Swapping residues in an antibody Fv against a Rieske domain-containing protein

The target, a Rieske domain-containing protein: MAFVRACGLSELEEDTPKRVELDGTPVSVVQTEGEVFAIHDICSHANVSLSEGEVEDCQIECWLHGSSFDLRTGKPSGLPATRPVPVYPVKIEGDDVLVSLNQES

The starting Fv, numbered sequentially along its heavy (H:) and light (L:) chains: VH: QVQLLESGGGLVQPGRSLRLSCAASGFTLSKYVMHWVRQPPGKGLEWVSGSSKDGDITVYADSVKGRFTISRDSAKNSLHLQMNSLRVEDTALYYCAKLKQYELDDSGYYILESIWGQGTMVTVSS VL: AIRMTQSPSSLSASVGDRVTITCRASQSVNDALNWYQQKPGKAPNLLIYAASSLASGVPSRFSGSGSGTDFTLTISSLQPEDFATYYCQQDYDVPYTFGGGTKVEIK

In silico complex, binder last:
């Protein structure tokens, strides 16, 4: 599937999620420990934006109930969430952060 | 030994303001999402407002949005509710609450409980 | 906001009876549905979370079921200490919303 530009790499700040909307899909773009990730922005447990949450140890945490998701796999690390959140392929070309919405799951 | 204690309620006229306080003891408020829930006399529970752990995200029921402001004072381990432009329908017992939280104990079991204060009464009447 | 419709609004029952209280959400809340018990003059206590899970210290005569929009609280054998008002509450979306309550009276 085609990659689309999500944002500039220079727009990202370490451990600060950036919410973008790609073809109507909300995506959280996260730079942490030298890598850039793209994860669907809505928690699988509740209707809450993951971009409003915190990033630590390559996990993103929902602020409302504390569900955490692995940024590499989208898998929850504990309750209350039991279902994964989609993770999208990312590539960097210059200052362009490119994301493909055709996830592998 | 954990406790929430609300204060600041009273009788006020419509259009006036009140500031509610909630002091926590036995635990640190900044570790938890905190809420205000109210109950008009003889009626059911109504969620009013919530605050993220650090206070950066605040959310409100439609009935109070624009009039009420939730805030925290980390130095005093306290939660606050500024209530402006009060109306008769704001008359209620106001609870400060830590709603359910998913925490693991030392044995790997989830600790699930809620903590509520006893409430502080706000009466808005001419 | 997600509207929670709770029924009945009140009921009278005898000790030992099976009591059933229902709660309907105006849209799906998945399993993000809690039940609280409130006794007169007291703050609410959490009974059930995630639709069917018992909170710490809650007697096994309480049970919850349902998902999506339709939920049920059951007390399998009513005890004198169960005289209280019961509320459902969704925490799927903000604003959180409560049902209107069910007052349970012992005959």
């Amino acid at each position: 599937m085609a990659f689309v530009r999500a944002c500039g790499l220079s727009e990202l700040e370490e451990d600060t999620p950036k919410r973008v909307e790609l073809d109507g899909t909300p995506v959280s773009v996260v730079q942490t420990e030298g890598e850039v990730f793209a994860i669907h922005d809505i928690c699988s447990h509740a209707n809450v934006s993951l971009s409003e949450g915190e990033v630590e140890d390559c996990q993103i945490e929902c602020w409302l109930h504390g569900s955490s998701f692995d940024l590499r796999t989208g898998k929850p690390s504990g309750l209350p969430a039991t279902r994964p959140v989609p993770v999208y392929p990312v590539k960097i070309e210059g200052d362009d952060v490119l994301v493909s919405l055709n996830q592998e799951s | 030994q954990v406790q929430l204690l609300e204060s600041g309620g009273g009788l006020v006229q419509p259009g006036r303001s009140l500031r509610l306080s909630c002091a926590a003891s036995g635990f640190t408020l900044s570790k938890y999402v905190m809420h205000w829930v109210r109950q008009p006399p003889g009626k059911g529970l109504e969620w009013v407002s919530g605050s993220s752990k650090d206070g950066d995200i605040t959310v409100y029921a439609d009935s109070v949005k624009g009039r009420f402001t939730i805030s925290r004072d980390s130095a005093k381990n306290s939660l606050h509710l500024q209530m402006n432009s009060l109306r008769v329908e704001d008359t209620a017992l106001y609870y400060c609450a830590k709603l359910k939280q998913y925490e693991l104990d030392d044995s790997g079991y989830y600790i699930l409980e809620s903590i509520w204060g006893q409430g502080t009464m706000v009466t808005v009447s001419s | 906001a997600i509207r929670m419709t709770q029924s009945p609004s009140s009921l009278s029952a005898s000790v030992g009876d099976r009591v059933t209280i229902t709660c309907r959400a105006s849209q799906s809340v998945n399993d993000a549905l809690n039940w609280y018990q409130q006794k007169p003059g007291k703050a609410p206590n959490l009974l059930i979370y995630a639709a069917s899970s018992l909170a710490s210290g809650v007697p096994s005569r309480f049970s919850g079921s349902g998902s999506g929009t339709d939920f049920t609280l059951t007390i399998s054998s009513l005890q004198p200490e169960d005289f209280a008002t019961y509320y459902c509450q969704q925490d799927y979306d903000v604003p959180y919303t409560f049902g209107g309550g069910t007052k349970v009276e012992i005959k």

Every structure and binding outcome here was computed rather than measured.

The first candidate was L:Asp91Phe/L:Tyr92Lys/L:Val94Arg/L:Tyr96Ser, and the predicted call against the starting design was a large loss. These CDR-L3 residues had covered two target loops (target residues carry no prefix). L:Asp91 and L:Tyr96 hydrogen-bonded to His65, L:Val94 and L:Tyr96 lay against Leu64, and L:Tyr92 covered His45, Ala46 and Asn47. The variant could not be placed reliably, perhaps because so much was disturbed at once. The starting design remained the current lead.

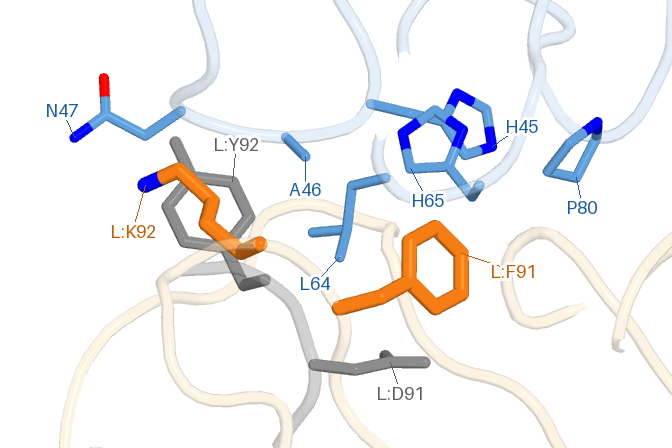
L:Asp91Phe/L:Tyr92Lys near the target's His45, Asn47 and His65, with old side chains gray, new ones orange and target residues blue. These views use one predicted model apiece and draw its polar contacts as dashes; the text goes by what most predictions agree on, which may be fewer bonds.

H:Ser52Leu pushed predicted binding sharply downward. This small CDR-H2 serine had sat against the target's Trp63. Leucine often suits an aromatic neighbor, but no trustworthy arrangement emerged, suggesting there was little room for it.

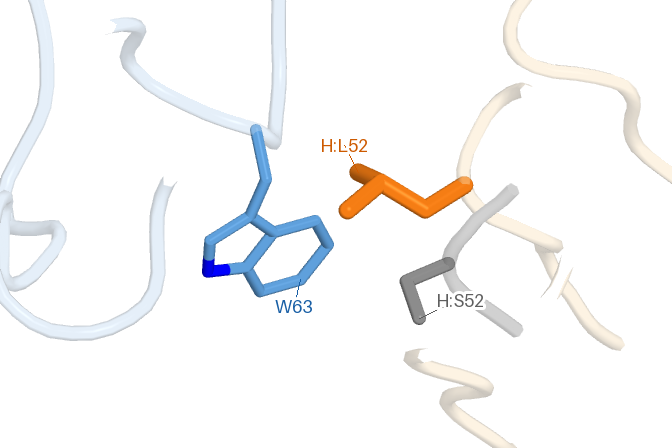
H:Ser52Leu beside the target's Trp63.

Swapping in L:Asp93Leu left a weaker predicted binder. The aspartate had touched and hydrogen-bonded to the target's Asn47. Leucine's side chain cannot form that bond, a plausible cause, although the new complex was too uncertain to inspect.

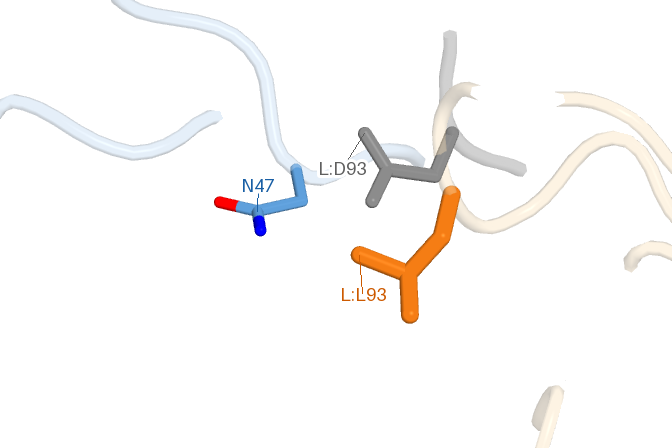
L:Asp93Leu beside the target's Asn47.

For the L:Tyr92Ile variant, modelled binding persisted about unchanged, so the current lead stayed. Isoleucine kept the contact with the target's Ala46 and the backbone hydrogen bond to Asn47. Packing on His45 and Asn47 went, as did the L:Asp93 bond to Asn47. The ring was apparently dispensable, and losing that neighboring bond could not fully explain the previous result.

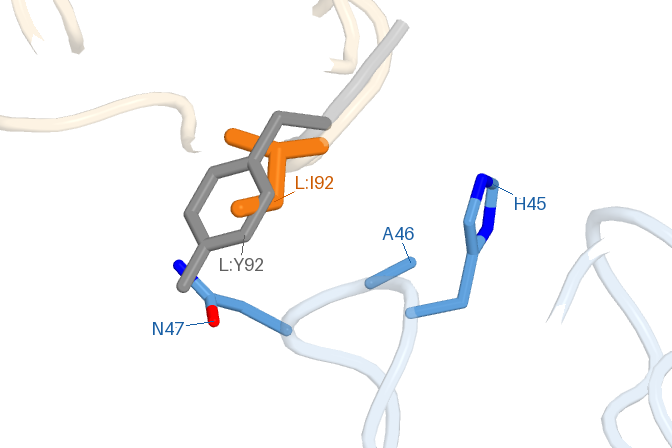
L:Tyr92Ile with the target's His45, Ala46 and Asn47.

Computed binding after H:Ser52Trp/H:Tyr110Val/L:Asp93Tyr/L:Tyr96Asn was greatly reduced, with no dependable structure. The original residues had contacted the target's Trp63, Leu79, Asn47 and His65, respectively. Tryptophan plausibly crowded H:52, but its effect could not be separated from the others.

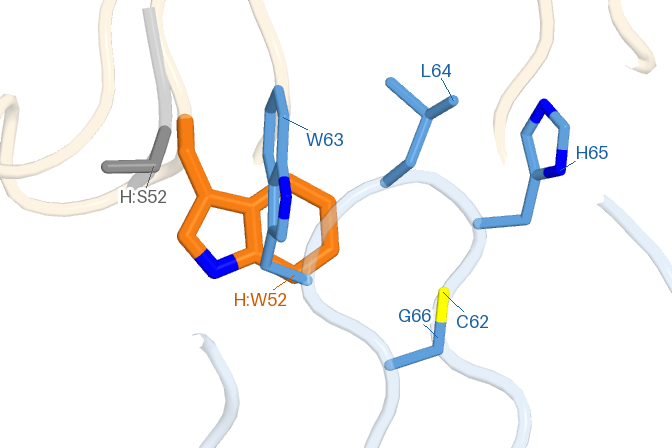
H:Ser52Trp laid onto the earlier design's pose, near the target's Trp63, Leu64 and His65.

The predicted call for H:Val33Phe/H:Tyr102Ile/L:Asp31Tyr was a heavy loss. H:Val33 in CDR-H1 had packed against the target's Trp63, H:Tyr102 in CDR-H3 against Leu79 and Pro80, and L:Asp31 in CDR-L1 had grazed His45. The new aromatic rings may have been too bulky, but the variant's placement was too doubtful to tell.

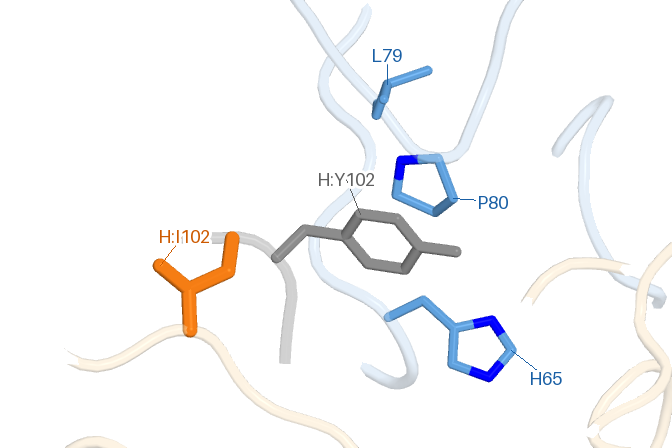
H:Tyr102Ile laid onto the earlier design's pose, near the target's His65, Leu79 and Pro80.

H:Tyr110Phe barely moved predicted binding and was not kept. Removing this CDR-H3 hydroxyl cost a hydrogen bond to the target's Leu79 backbone. However, the ring now lay along Gly78, Leu79 and Pro80, and H:Tyr102 gained a backbone bond to His65, so the changes may have balanced.

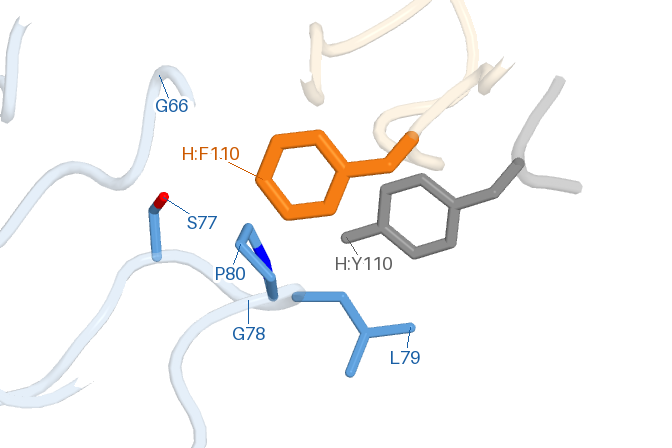
H:Tyr110Phe with the target's Gly78, Leu79 and Pro80.

Swapping in H:Ser52Glu/L:Asp31Gly/L:Asp91Pro gave a much weaker predicted binder with no settled position on the target. Glutamate put a longer, charged side chain where serine had met Trp63, glycine gave up a faint touch on His45, and proline replaced a residue hydrogen-bonded to His65. The first and last seemed the likelier causes.

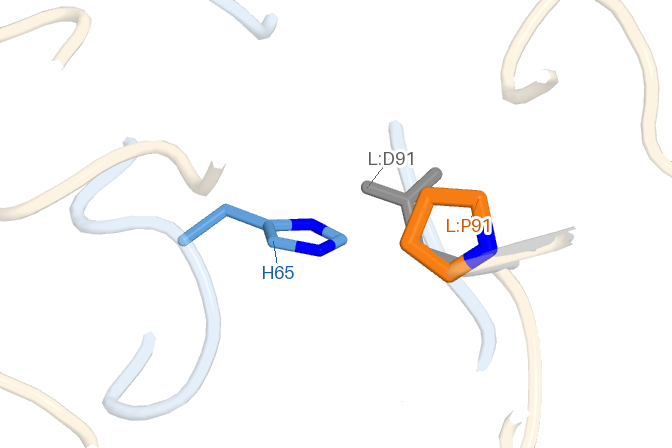
L:Asp91Pro laid onto the earlier design's pose, beside the target's His65.

For the H:Ser52Met variant, modelled binding deteriorated badly, again without a reliable complex. Even flexible methionine could not replace serine against the target's Trp63. All four replacements here were larger, and the two made alone gave the clearest evidence of a tight space.

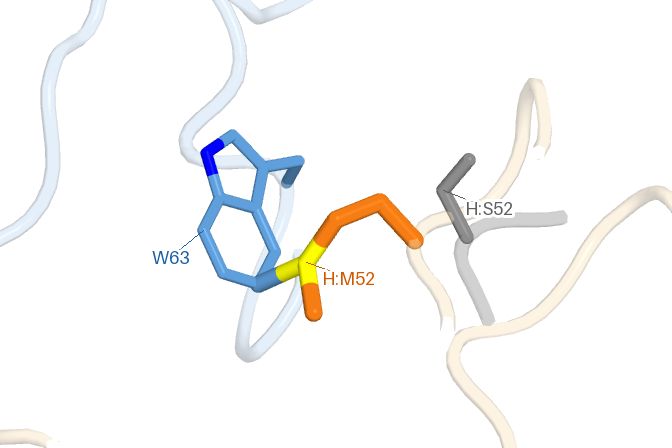
H:Ser52Met beside the target's Trp63.

Predicted binding after H:Lys100Leu was improved, making this the current lead. Both side chains only brushed the target's His65. H:Tyr102 gained a backbone bond to His65, but that had also appeared with H:Tyr110Phe without benefit, so contacts alone did not explain the gain. An uncharged residue may have sat more comfortably at the base of CDR-H3.

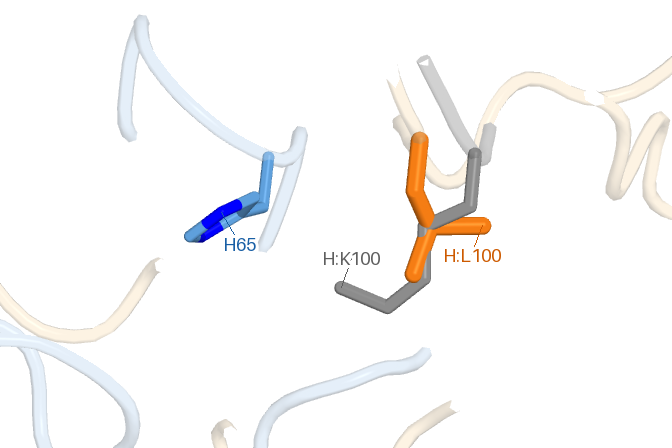
H:Lys100Leu near the target's His65.

The computed call for H:Tyr102Gln was a gain, and it joined the current lead. Glutamine kept the backbone bond to the target's His65 but packed on Gly66 and Gly78 instead of Leu79 and Pro80. H:Val33 reached Leu64, H:Gln101 met His65 and H:Tyr110 bonded to the Ser77 backbone, while L:Tyr92 left His45. A slimmer, polar side chain probably suited the exposed backbone around those glycines.

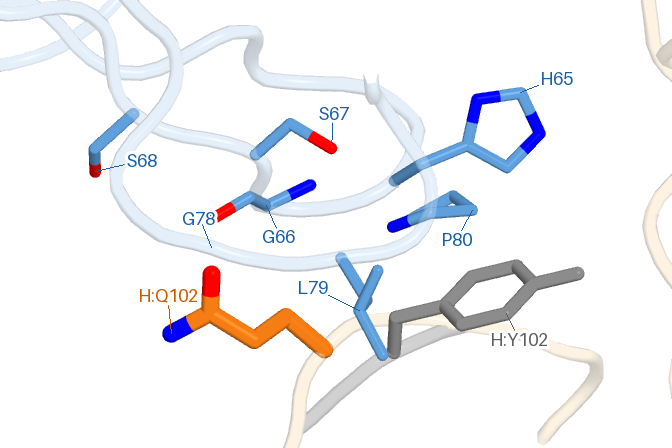
H:Tyr102Gln with the target's His65, Gly66, Gly78, Leu79 and Pro80.

H:Tyr110Phe, tried on this new background, pushed predicted binding neither way and was set aside. The bond to the target's Ser77 disappeared while packing on Gly78 and Leu79 survived, again suggesting that the hydroxyl added little.

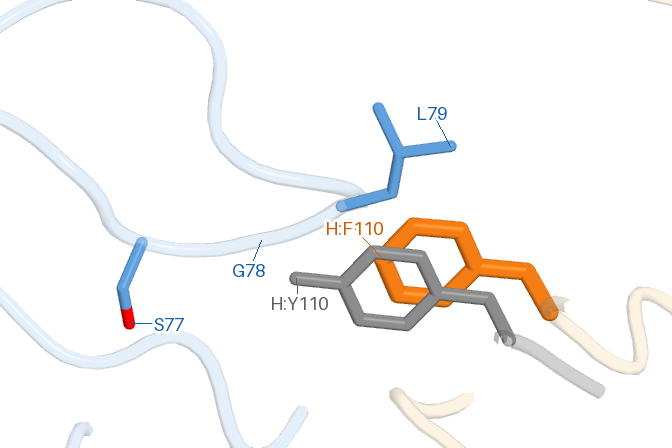
H:Tyr110Phe with the target's Ser77, Gly78 and Leu79.

Swapping in H:Ile57Val left a weaker modelled binder. One carbon shorter, this CDR-H2 side chain still touched the target's Trp63 but no longer reached Glu52. H:Tyr110 also lost its Ser77 bond and H:Leu112 its contact with Leu79, so a small overall shift may have contributed.

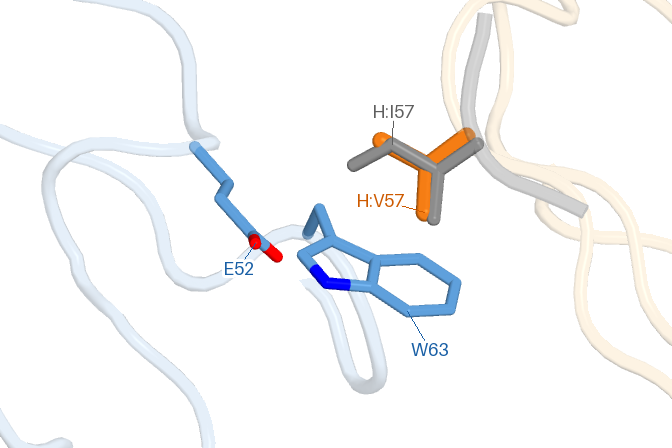
H:Ile57Val with the target's Glu52 and Trp63.

For H:Ile57Gly/L:Asn30His/L:Asp91Gly/L:Val94Ser, predicted binding deteriorated steeply, and the complex was unresolved. L:Asn30 had only skimmed the target's Ser44, but the other swaps trimmed side chains resting on Glu52, Trp63, His65 and Leu64. Together they probably removed too much of the interface.

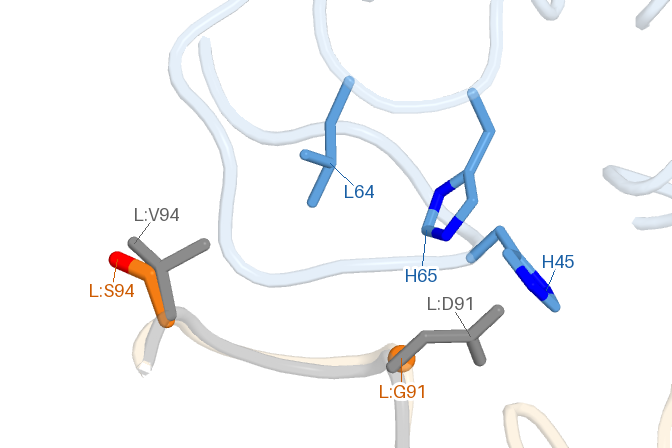
L:Asp91Gly/L:Val94Ser laid onto the earlier design's pose, near the target's His45, Leu64 and His65.

Computed binding after H:Ile57Val/H:Leu104Gly/L:Ala32Asn was improved, and all three entered the current lead. In CDR-L1, asparagine kept alanine's packing on the target's His45 and added a hydrogen bond to its backbone. H:104 made no lasting contact with either side chain. This time valine reached both Glu52 and Trp63, showing that a swap's contacts can depend on its company. H:Tyr110 traded Ser77 and Gly78 for Pro80, and H:Gln102 left Gly78. The new His45 bond was a plausible contributor, though never tested alone.

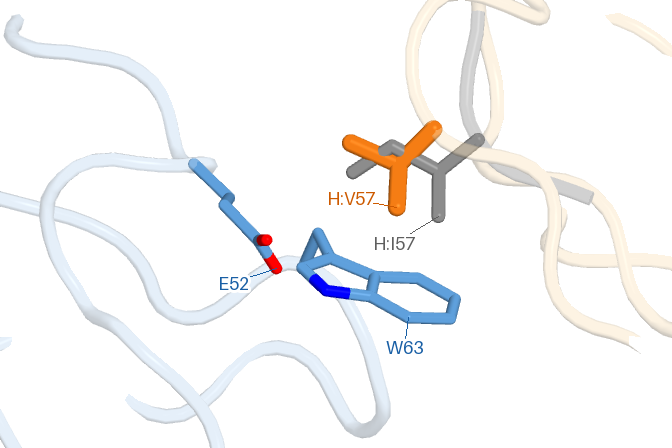
H:Ile57Val with the target's Glu52 and Trp63.

The predicted call for H:Lys31Arg/H:Gln101Gly/L:Asp93Glu/L:Tyr96Leu was a gain, and this became the current lead. H:31 had no stable target contact before or after. Glutamate preserved the hydrogen bond to the target's Asn47, while glycine at H:101 barely met His65, and leucine at L:96 lost the His65 bond and only grazed Leu64. L:Asp91 lost its backbone bond to His65, L:Val94 moved from Leu64 to Trp63, and H:Gln102 gained a bond to the Leu79 backbone. Less bulk around His65 may have let the loops settle, but no single swap could be credited.

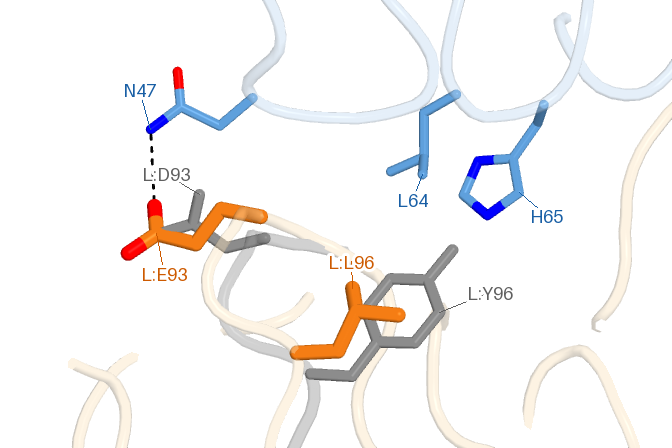
L:Asp93Glu/L:Tyr96Leu with the target's Asn47, Leu64 and His65.

H:Leu100His/L:Asn32Gln/L:Tyr92Asp drove predicted binding far downward. Histidine lost leucine's light touch on the target's Leu64 and His65, and glutamine bonded to His45 itself instead of its backbone. Aspartate kept the backbone bond to Asn47 but not the packing on Ala46 and Asn47. Although L:Asp91 and L:Glu93 regained contacts, H:Gln102 lost its hold on His65, Gly66 and Leu79, which may have mattered more.

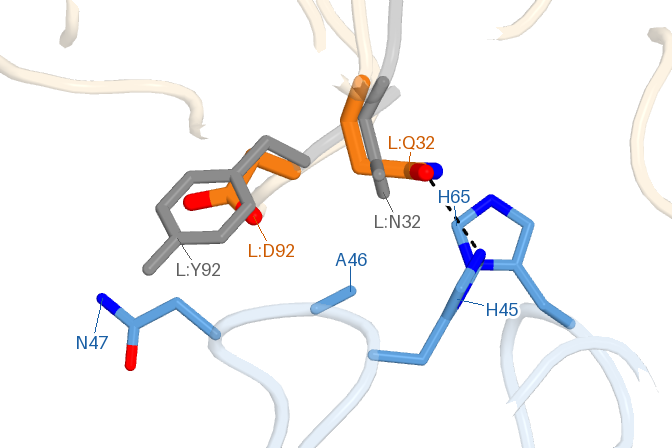
L:Tyr92Asp/L:Asn32Gln with the target's His45, Ala46, Asn47 and His65.

Swapping in H:Asp54Asn/L:Asn30Tyr/L:Asp91Val/L:Tyr92Lys produced a much weaker predicted binder. Asparagine turned a like-charge encounter with the target's Glu54 into a hydrogen bond, and tyrosine only brushed His45 and Arg83. Valine bonded to His65 through its backbone but lacked aspartate's side-chain bond, lysine lost the packing on Ala46 and Asn47, and H:Gln102 lost its His65 bond. These losses apparently outweighed the relieved repulsion and new contacts from L:Asn32 and L:Leu96.

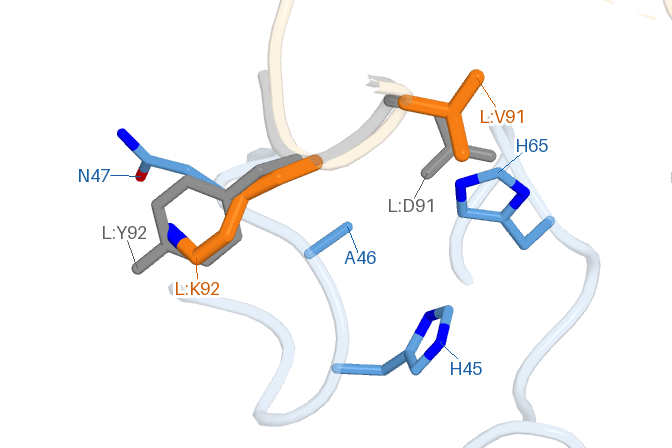
L:Tyr92Lys/L:Asp91Val with the target's His45, Ala46, Asn47 and His65.

The best design overall carried H:Lys31Arg/H:Ile57Val/H:Lys100Leu/H:Gln101Gly/H:Tyr102Gln/H:Leu104Gly/L:Ala32Asn/L:Asp93Glu/L:Tyr96Leu. It was predicted to bind far better than the start, with a confidently modelled interface.

Its sequence: VH: QVQLLESGGGLVQPGRSLRLSCAASGFTLSRYVMHWVRQPPGKGLEWVSGSSKDGDVTVYADSVKGRFTISRDSAKNSLHLQMNSLRVEDTALYYCAKLLGQEGDDSGYYILESIWGQGTMVTVSS VL: AIRMTQSPSSLSASVGDRVTITCRASQSVNDNLNWYQQKPGKAPNLLIYAASSLASGVPSRFSGSGSGTDFTLTISSLQPEDFATYYCQQDYEVPLTFGGGTKVEIK

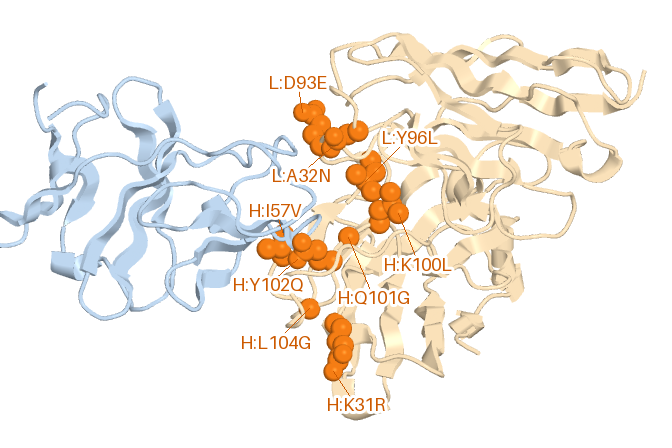
The whole final complex, with the target pale blue, the binder pale orange and side chains that differ from the start as orange spheres.

The predictions favored compact side chains around the target's Trp63: serine at H:52 and aliphatic residues at H:33, H:57, H:59 and L:94, with H:Lys53 nearby forming a salt bridge to Glu61. Around His65, they favored aspartate at L:91, leucine at H:100 and glutamine at H:102, which also reached Gly66 and the Leu79 backbone. The His45 to Asn47 loop suited asparagine at L:32, an acidic hydrogen-bonding partner at L:93, and tyrosine or isoleucine against Ala46 at L:92. Near Leu79 and Pro80, either aromatic ring tried at H:110 served.

The clearest things to avoid were a larger residue at H:52 and leucine at L:93. Replacing L:Asp91 or putting a charge at L:92 also accompanied large predicted losses every time, although always alongside other swaps.